The surface of ribosomal silencing factor RsfS that this nanobody covered was largely hydrophobic: a face of beta strands studded with aromatic rings, next to a helical stretch offering more rings, leucines and an arginine.

Target sequence: MTSLELAKEAAKILDSKKGIDIQAIGVREVTTLADYFVIAAGGSGTQVKALADEVEFQFKQLGISPNHIEGHRSNTWILLDYGNVVVHVFLKETRDFYDLERLWQDGEQIDLSSVLE

Starting nanobody: EVQLVESGGGVVQPGGSLRLSCAASGSISSLVLLYWYRQAAGIERELIATIRRDSSASYVDSVKGRFTISRDNSENTMYLQMNSLRAEDTGLYYCAAAKSLVSIEPDYWGQGTLVTVSS

The two are predicted to dock like this:
């Protein structure tokens, strides 16, 4: 499974659990630390946790474990580090605060229209 | 490695102003995000403002309109201008910075500067 395919699979999983404003960003030309960031929001800390847990669960079924999981106890932000693909799940207010479009503005927006419903 | 040192804290009356500085030991132009946090006694440290590499900024509602974060890359310094101070603004103020695009969690922290707002 390529890094792009994995990024799109993460987006599909997040969509299946009703993640908000799901985006994938190609960052290969911006950093050496990853190829793609996948970003979604949840409306509550509970939903943020549920979104991240579903990605982890489904990826485990594919034999894929994260290198590292990071986040805040309040579930305002959770990061799943799969090496070349990094998944960020934010509480909507927290995502707005960081203004993710500005944070990663040099990255390539990936077309997710084929995988999102 | 970057070291961050805050200064400018002090005692001020309600309605007053203070300007905090955060001096860095290295270039801040390479840092992805710069932050101000504050911690009141008995409460978890809270993020109150951030400034990005392009100098765009975000604030929590409790300080929006009263506080202004800024950066001066030539002086390797970030600032927090605090106006219309209130008693609830009392606390330790920390600067912090993230270097990595992968995580928004700060990589570097200062030691804090105390701000006391009392009548």
């Amino acid at each position: 499974m390529t890094s792009l395919e994995l990024a799109k699979e993460a987006a599909k999983i997040l969509d299946s659990k009703k993640g908000i404003d799901i985006q994938a960003i190609g960052v290969r030309e911006v950093t050496t630390l990853a190829d793609y960031f996948v970003i979604a929001a949840g409306g509550s800390g509970t939903q943020v946790k549920a979104l991240a847990d579903e990605v982890e669960f489904q990826f485990k079924q594919l034999g894929i474990s994260p290198n590292h999981i990071e986040g805040h106890r309040s579930n305002t932000w959770i990061l799943l580090d799969y090496g070349n693909v990094v998944v960020h799940v934010f509480l909507k207010e927290t995502r707005d605060f960081y203004d993710l479009e500005r944070l990663w503005q040099d990255g390539e927006q990936i077309d997710l229209s084929s995988v999102l419903e | 490695e970057v070291q961050l040192v805050e200064s400018g804290g002090g005692v001020v009356q309600p309605g007053g102003s203070l300007r905090l500085s955060c001096a860095a030991s290295g270039s801040i132009s390479s840092l992805v995000l710069l932050y101000w946090y504050r911690q009141a006694a008995g409460i978890e440290r809270e993020l109150i403002a951030t400034i990005r590499r392009d100098s765009s900024a975000s604030y929590v509602d409790s300080v929006k309109g009263r506080f202004t974060i800024s950066r001066d890359n030539s002086e390797n310094t970030m600032y927090l201008q605090m106006n219309s101070l209130r008693a609830e603004d009392t606390g330790l103020y920390y600067c912090a910075a993230a270097k990595s695009l992968v995580s928004i969690e700060p990589d570097y922290w200062g030691q804090g500067t105390l701000v006391t707002v009392s009548s």

All structures and binding effects described here were computed, not measured. Residues are numbered sequentially along each chain, without an antibody scheme. Each trial made replacements in the incumbent, the best nanobody so far, and was compared with it.

The first trial was I104V in CDR3, where isoleucine lay against the target's Trp77, Phe90 and Tyr98. The predicted effect was neutral, so isoleucine stayed. Valine traded Phe90 for the target's Leu100, suggesting some latitude in how this aromatic patch could be filled.

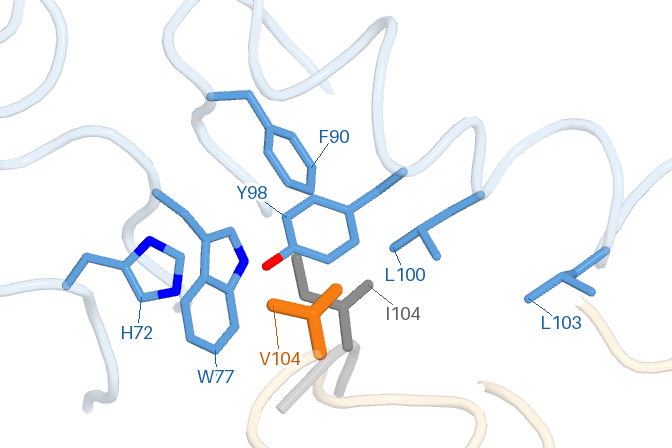
I104V near Trp77, Phe90 and Tyr98, with the old side chain gray, the new one orange and these target residues blue. Here and below, any dashes link polar atoms that lie close in one sampled model; the text counts only contacts that most of the models share.

S58I replaced a CDR2 serine that rested on the target's Phe97 and hydrogen-bonded to its backbone. It was predicted to impair binding severely. The variant could not be placed reliably on the target, probably because isoleucine added bulk and lacked the bonding hydroxyl.

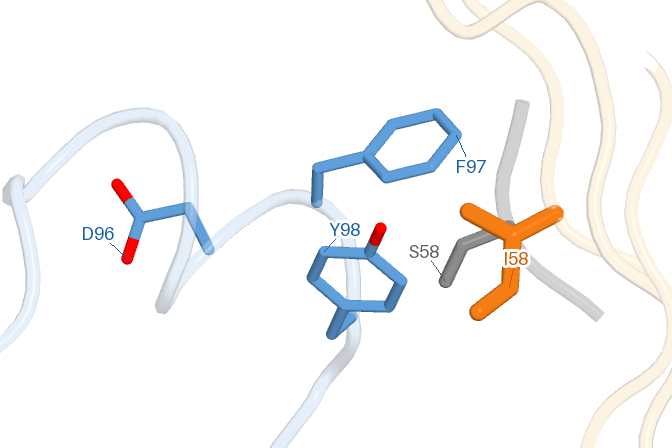
S58I beside the target's Asp96, Phe97 and Tyr98.

R52M, L101M and I104V came together. The binder's Arg52 had hydrogen-bonded to the target backbone at Phe97 and Tyr98, Leu101 had touched the target's Val30, Thr31, Phe37 and Trp104, and Ile104 had occupied the aromatic patch. The result was a far poorer predicted binder, with no dependable pose. Since I104V alone was tolerated, suspicion fell on the methionines, one of which removed arginine's hydrogen-bond donors.

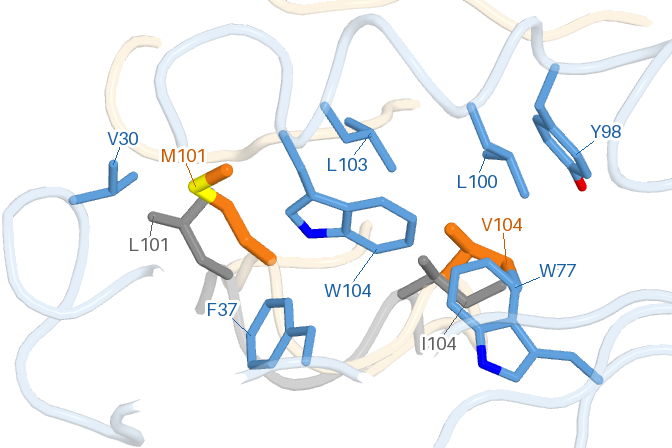
L101M and I104V among the target's Phe37, Trp77, Tyr98 and Trp104.

Next were T50I, S58Y and S100G. The binder's Thr50 and Ser58 both met the target's Phe97, while Ser100 in CDR3 grazed the target's Leu33. The predicted effect was strongly negative, and the complex's geometry became uncertain. Crowding around Phe97 was a plausible cause, though no replacement was isolated.

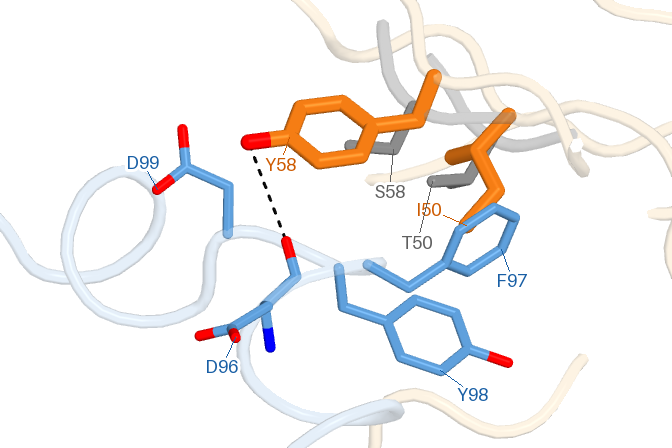
S58Y and T50I around the target's Phe97 and Tyr98.

In CDR1, V32M lengthened a side chain that only brushed the target's Leu103. Predicted binding was essentially unchanged, and valine was retained. Methionine made fuller contact with Leu103, and the binder's Ile104 reached the target's Leu100, but these additions apparently counted for little.

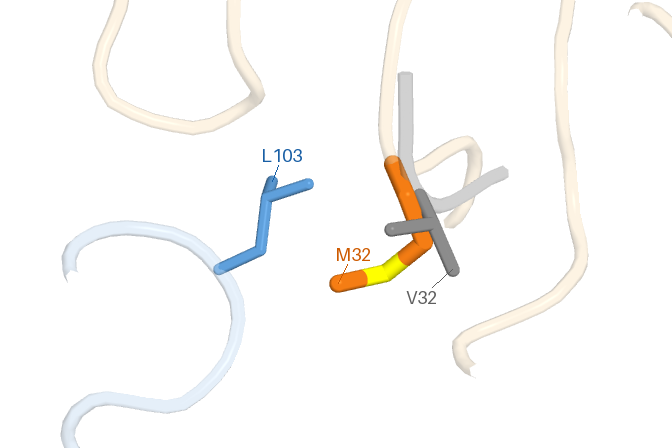
V32M next to the target's Leu103.

I104P put proline where isoleucine met the target's Trp77, Phe90 and Tyr98. This variant was expected to be a much weaker binder. No trustworthy pose emerged; proline's short ring and restricted backbone may have fitted this part of CDR3 badly.

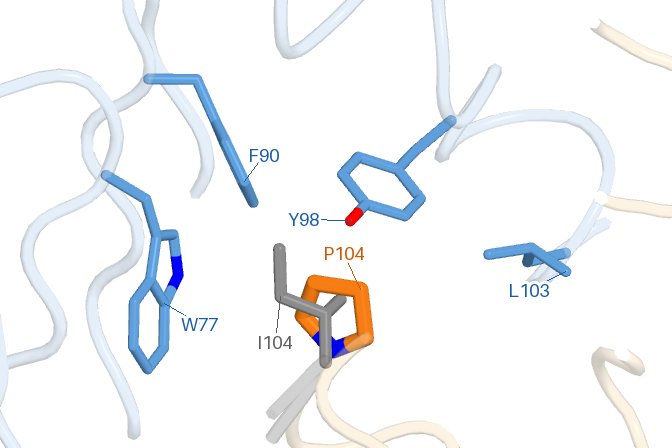
I104P facing the target's Trp77, Phe90 and Tyr98.

Another trial combined L101G, I104L and D107S in CDR3. Leu101 had nestled against the target's Val30, Thr31, Phe37 and Trp104, Ile104 sat in the aromatic patch, and Asp107 had no lasting contact. The combination was predicted to improve binding and became the incumbent. Leu104 kept the same aromatic partners, Gly101 merely skimmed the target, and Ser107 stayed free. The binder's Arg52 gained contact with the target's Leu103, and its Ser56 a hydrogen bond to the target's Arg102, while its Val102 lost a backbone bond to the target's His88. A more flexible CDR3 might have let CDR2 settle, but no single replacement could be credited.

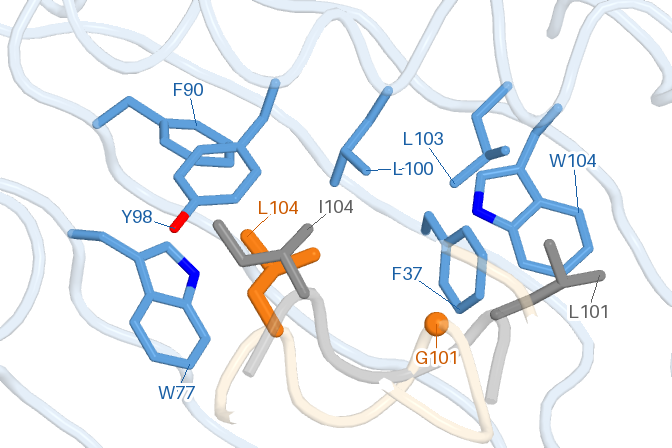
I104L and L101G with the target's Phe37, Trp77, Tyr98 and Trp104.

R52D, S58F and L104I then changed both CDR2 residues that bonded to the target backbone around Phe97, plus the leucine in the aromatic patch. They gave a much poorer predicted binder that could not be positioned with confidence. Because isoleucine had served at 104 before, the CDR2 replacements were the likelier cause.

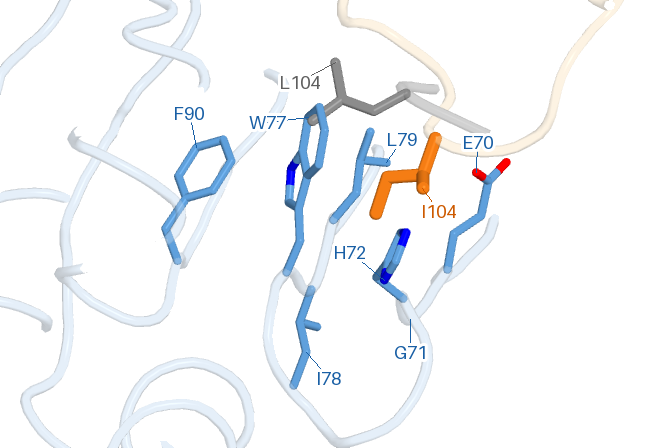
L104I near the target's Trp77, Leu79 and Phe90.

L104P brought proline to the newer loop, replacing the leucine that touched the target's Trp77, Phe90 and Tyr98. The predicted effect was negative. Proline lost Phe90, although the binder gained backbone bonds at Gly101 and Val102 and a salt bridge from its Glu44 to the target's Arg73. Valine had given up Phe90 harmlessly, so proline's backbone constraint seemed the better explanation.

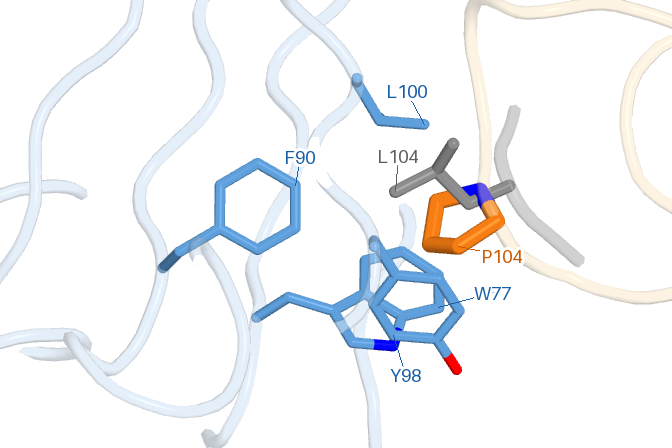
L104P with the target's Trp77, Phe90, Tyr98 and Leu100.

R52K, L104T and E105D altered the binder's backbone-bonding arginine, its leucine in the aromatic patch, and a glutamate lightly touching the target's Glu70, His72 and Trp77. Together they were predicted to impair binding greatly, leaving no reliable pose. Lysine lacks arginine's spread of hydrogen-bond donors and threonine is more polar than leucine, so either could have contributed.

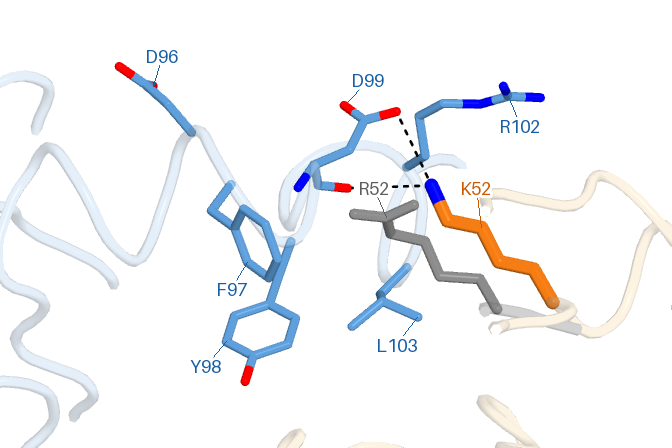
R52K beside the target's Phe97, Tyr98 and Arg102.

V32P replaced the CDR1 valine, which by now leaned on the target's Leu103. The variant was a better predicted binder and took over as incumbent. Proline kept that contact, the binder's Arg53 now touched Leu103 and bonded to its backbone, and its Gly101 gained a backbone bond to the target's Trp104. As methionine had made no difference here, the benefit probably came from loop shape or stiffness.

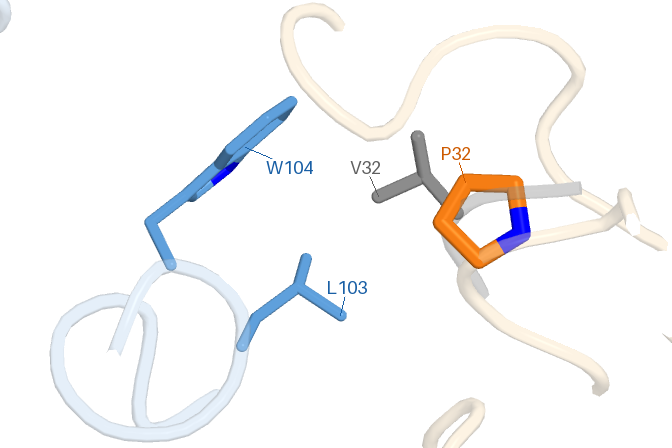
V32P alongside the target's Leu103 and Trp104.

V102L enlarged a CDR3 residue seated among the target's Leu33, Phe37 and Val86. It was expected to be a weaker binder. Leucine kept those partners and restored the backbone bond to the target's His88, while the binder's Arg53 lost its packing against the target's Leu103. The contacts did not clearly explain the result.

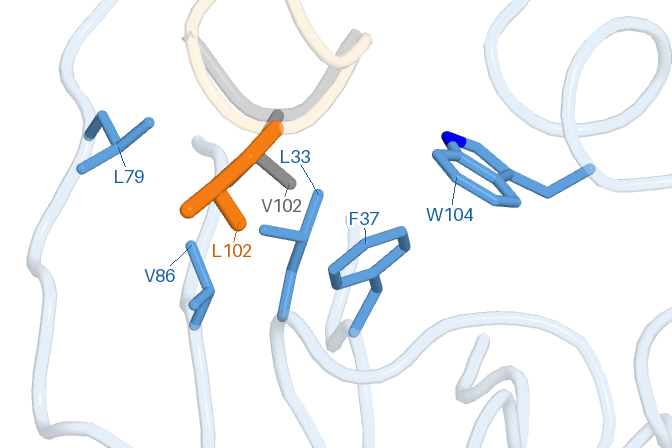
V102L among the target's Leu33, Phe37 and Val86.

R53K, S56G and S100I followed. The binder's Arg53 and Ser56 had hydrogen-bonded to the target's Leu103 and Arg102 respectively, and its Ser100 had brushed the target's Leu33 and Trp104. The predicted effect was sharply negative. Isoleucine settled against Trp104, but lysine and glycine made no steady contact. The binder's Arg52 swapped its backbone bonds for a salt bridge to the target's Asp99, suggesting that the CDR2 network had come apart.

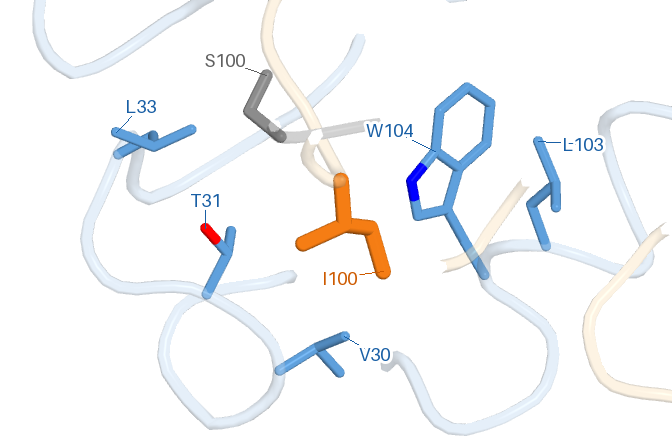
S100I near the target's Leu33, Leu103 and Trp104.

E105I removed the charge from a CDR3 residue lying against the target's Trp77. This replacement was predicted to improve binding and was carried forward. Isoleucine held on to Trp77 and also touched the target's Glu70. A hydrophobic side chain likely suited the ring better, while avoiding repulsion between neighbouring acids.

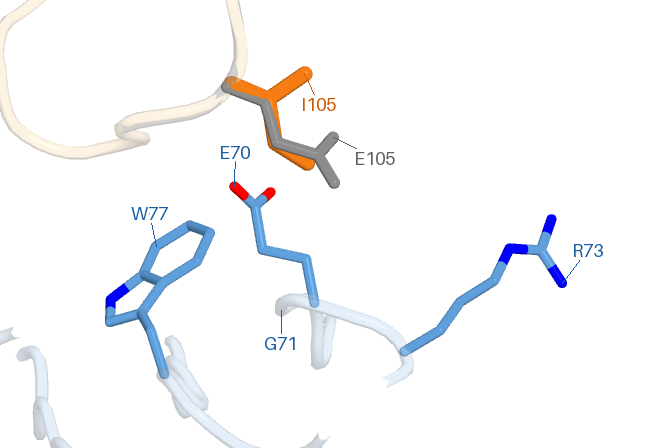
E105I beside the target's Glu70 and Trp77.

L104I, on its own, exchanged the leucine contacting the target's Trp77, Phe90 and Tyr98 for the original residue. The predicted effect was negligible, and leucine remained. Isoleucine reached the target's Leu100 instead of Phe90, apparently an even trade.

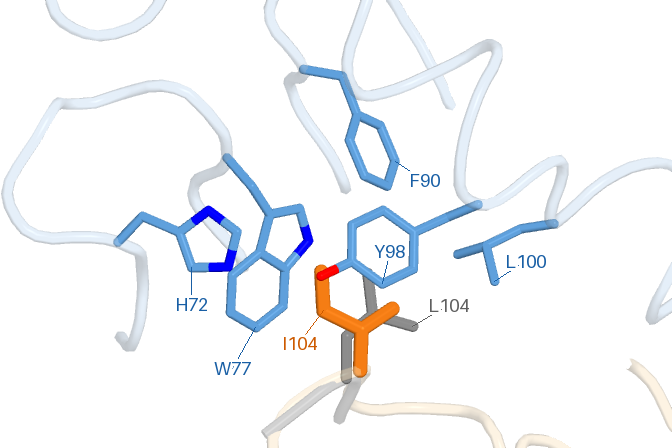
L104I with the target's Trp77, Phe90, Tyr98 and Leu100.

L104H placed an imidazole ring where leucine met those same aromatics. It produced a far poorer predicted binder, without a convincing pose. Burying polar nitrogens in a hydrophobic patch was probably costly.

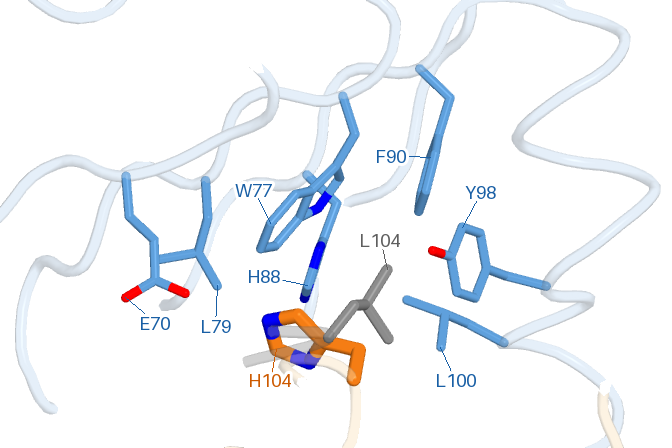
L104H, laid onto the earlier design's pose, among the target's Trp77, Phe90 and Tyr98.

S103I replaced the CDR3 serine that hydrogen-bonded to the target's Glu70. The variant was expected to be a much weaker binder, and its placement was uncertain. Isoleucine could not supply that bond and may also have been too large.

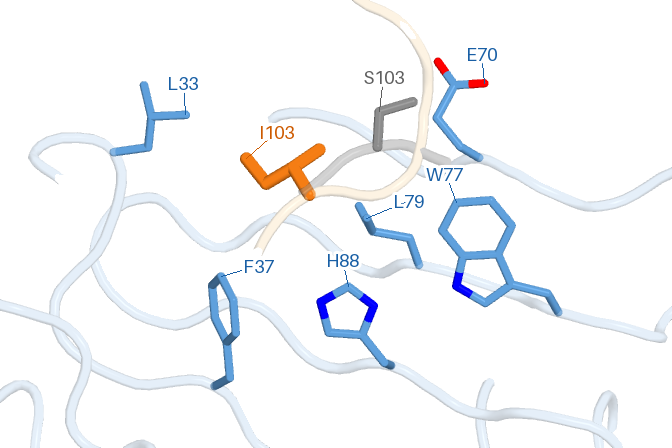
S103I near the target's Glu70, Trp77 and His88.

The best design overall carried V32P, L101G, I104L, E105I and D107S. It was a far better predicted binder than the starting nanobody, with a confidently modelled interface.

Final sequence: EVQLVESGGGVVQPGGSLRLSCAASGSISSLPLLYWYRQAAGIERELIATIRRDSSASYVDSVKGRFTISRDNSENTMYLQMNSLRAEDTGLYYCAAAKSGVSLIPSYWGQGTLVTVSS

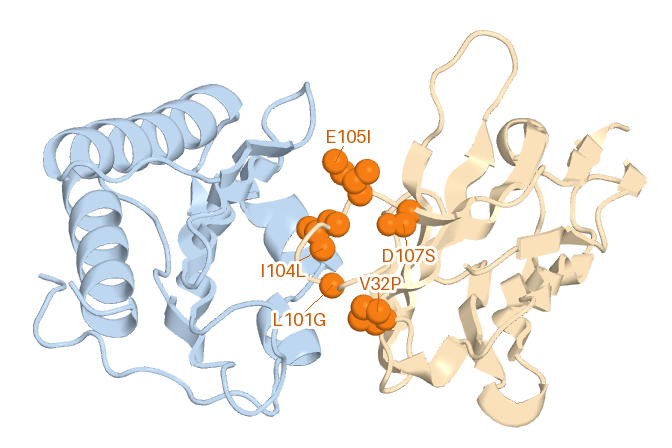
The final complex, with the target pale blue, the binder pale orange and side chains that differ from the start as orange spheres.

Against the target's helical stretch, the predictions favored a polar CDR2. The binder's Arg52 bonded to the target backbone at Phe97 and Tyr98, a small Ser58 also bonded to Phe97, and its Asp54 and Ser56 engaged the target's Arg102. Nearby, the binder's Tyr35, Leu47 and Thr50 covered the target's Phe97 and Tyr98, and proline was preferred at binder position 32, against the target's Leu103.

Against the strands, they favored a mostly aliphatic CDR3: valine over leucine at 102, leucine or isoleucine at 104 (valine was also tolerated in the starting design), and isoleucine over glutamate at 105, with Ser103 supplying a hydroxyl to the target's Glu70. Glycine worked at 101, though it was never tested alone. The changes to avoid, by these predictions, were bulk in place of the binder's serines at 58 and 103, proline or histidine at 104, and probably any loss of Arg52, which was only ever replaced alongside other residues.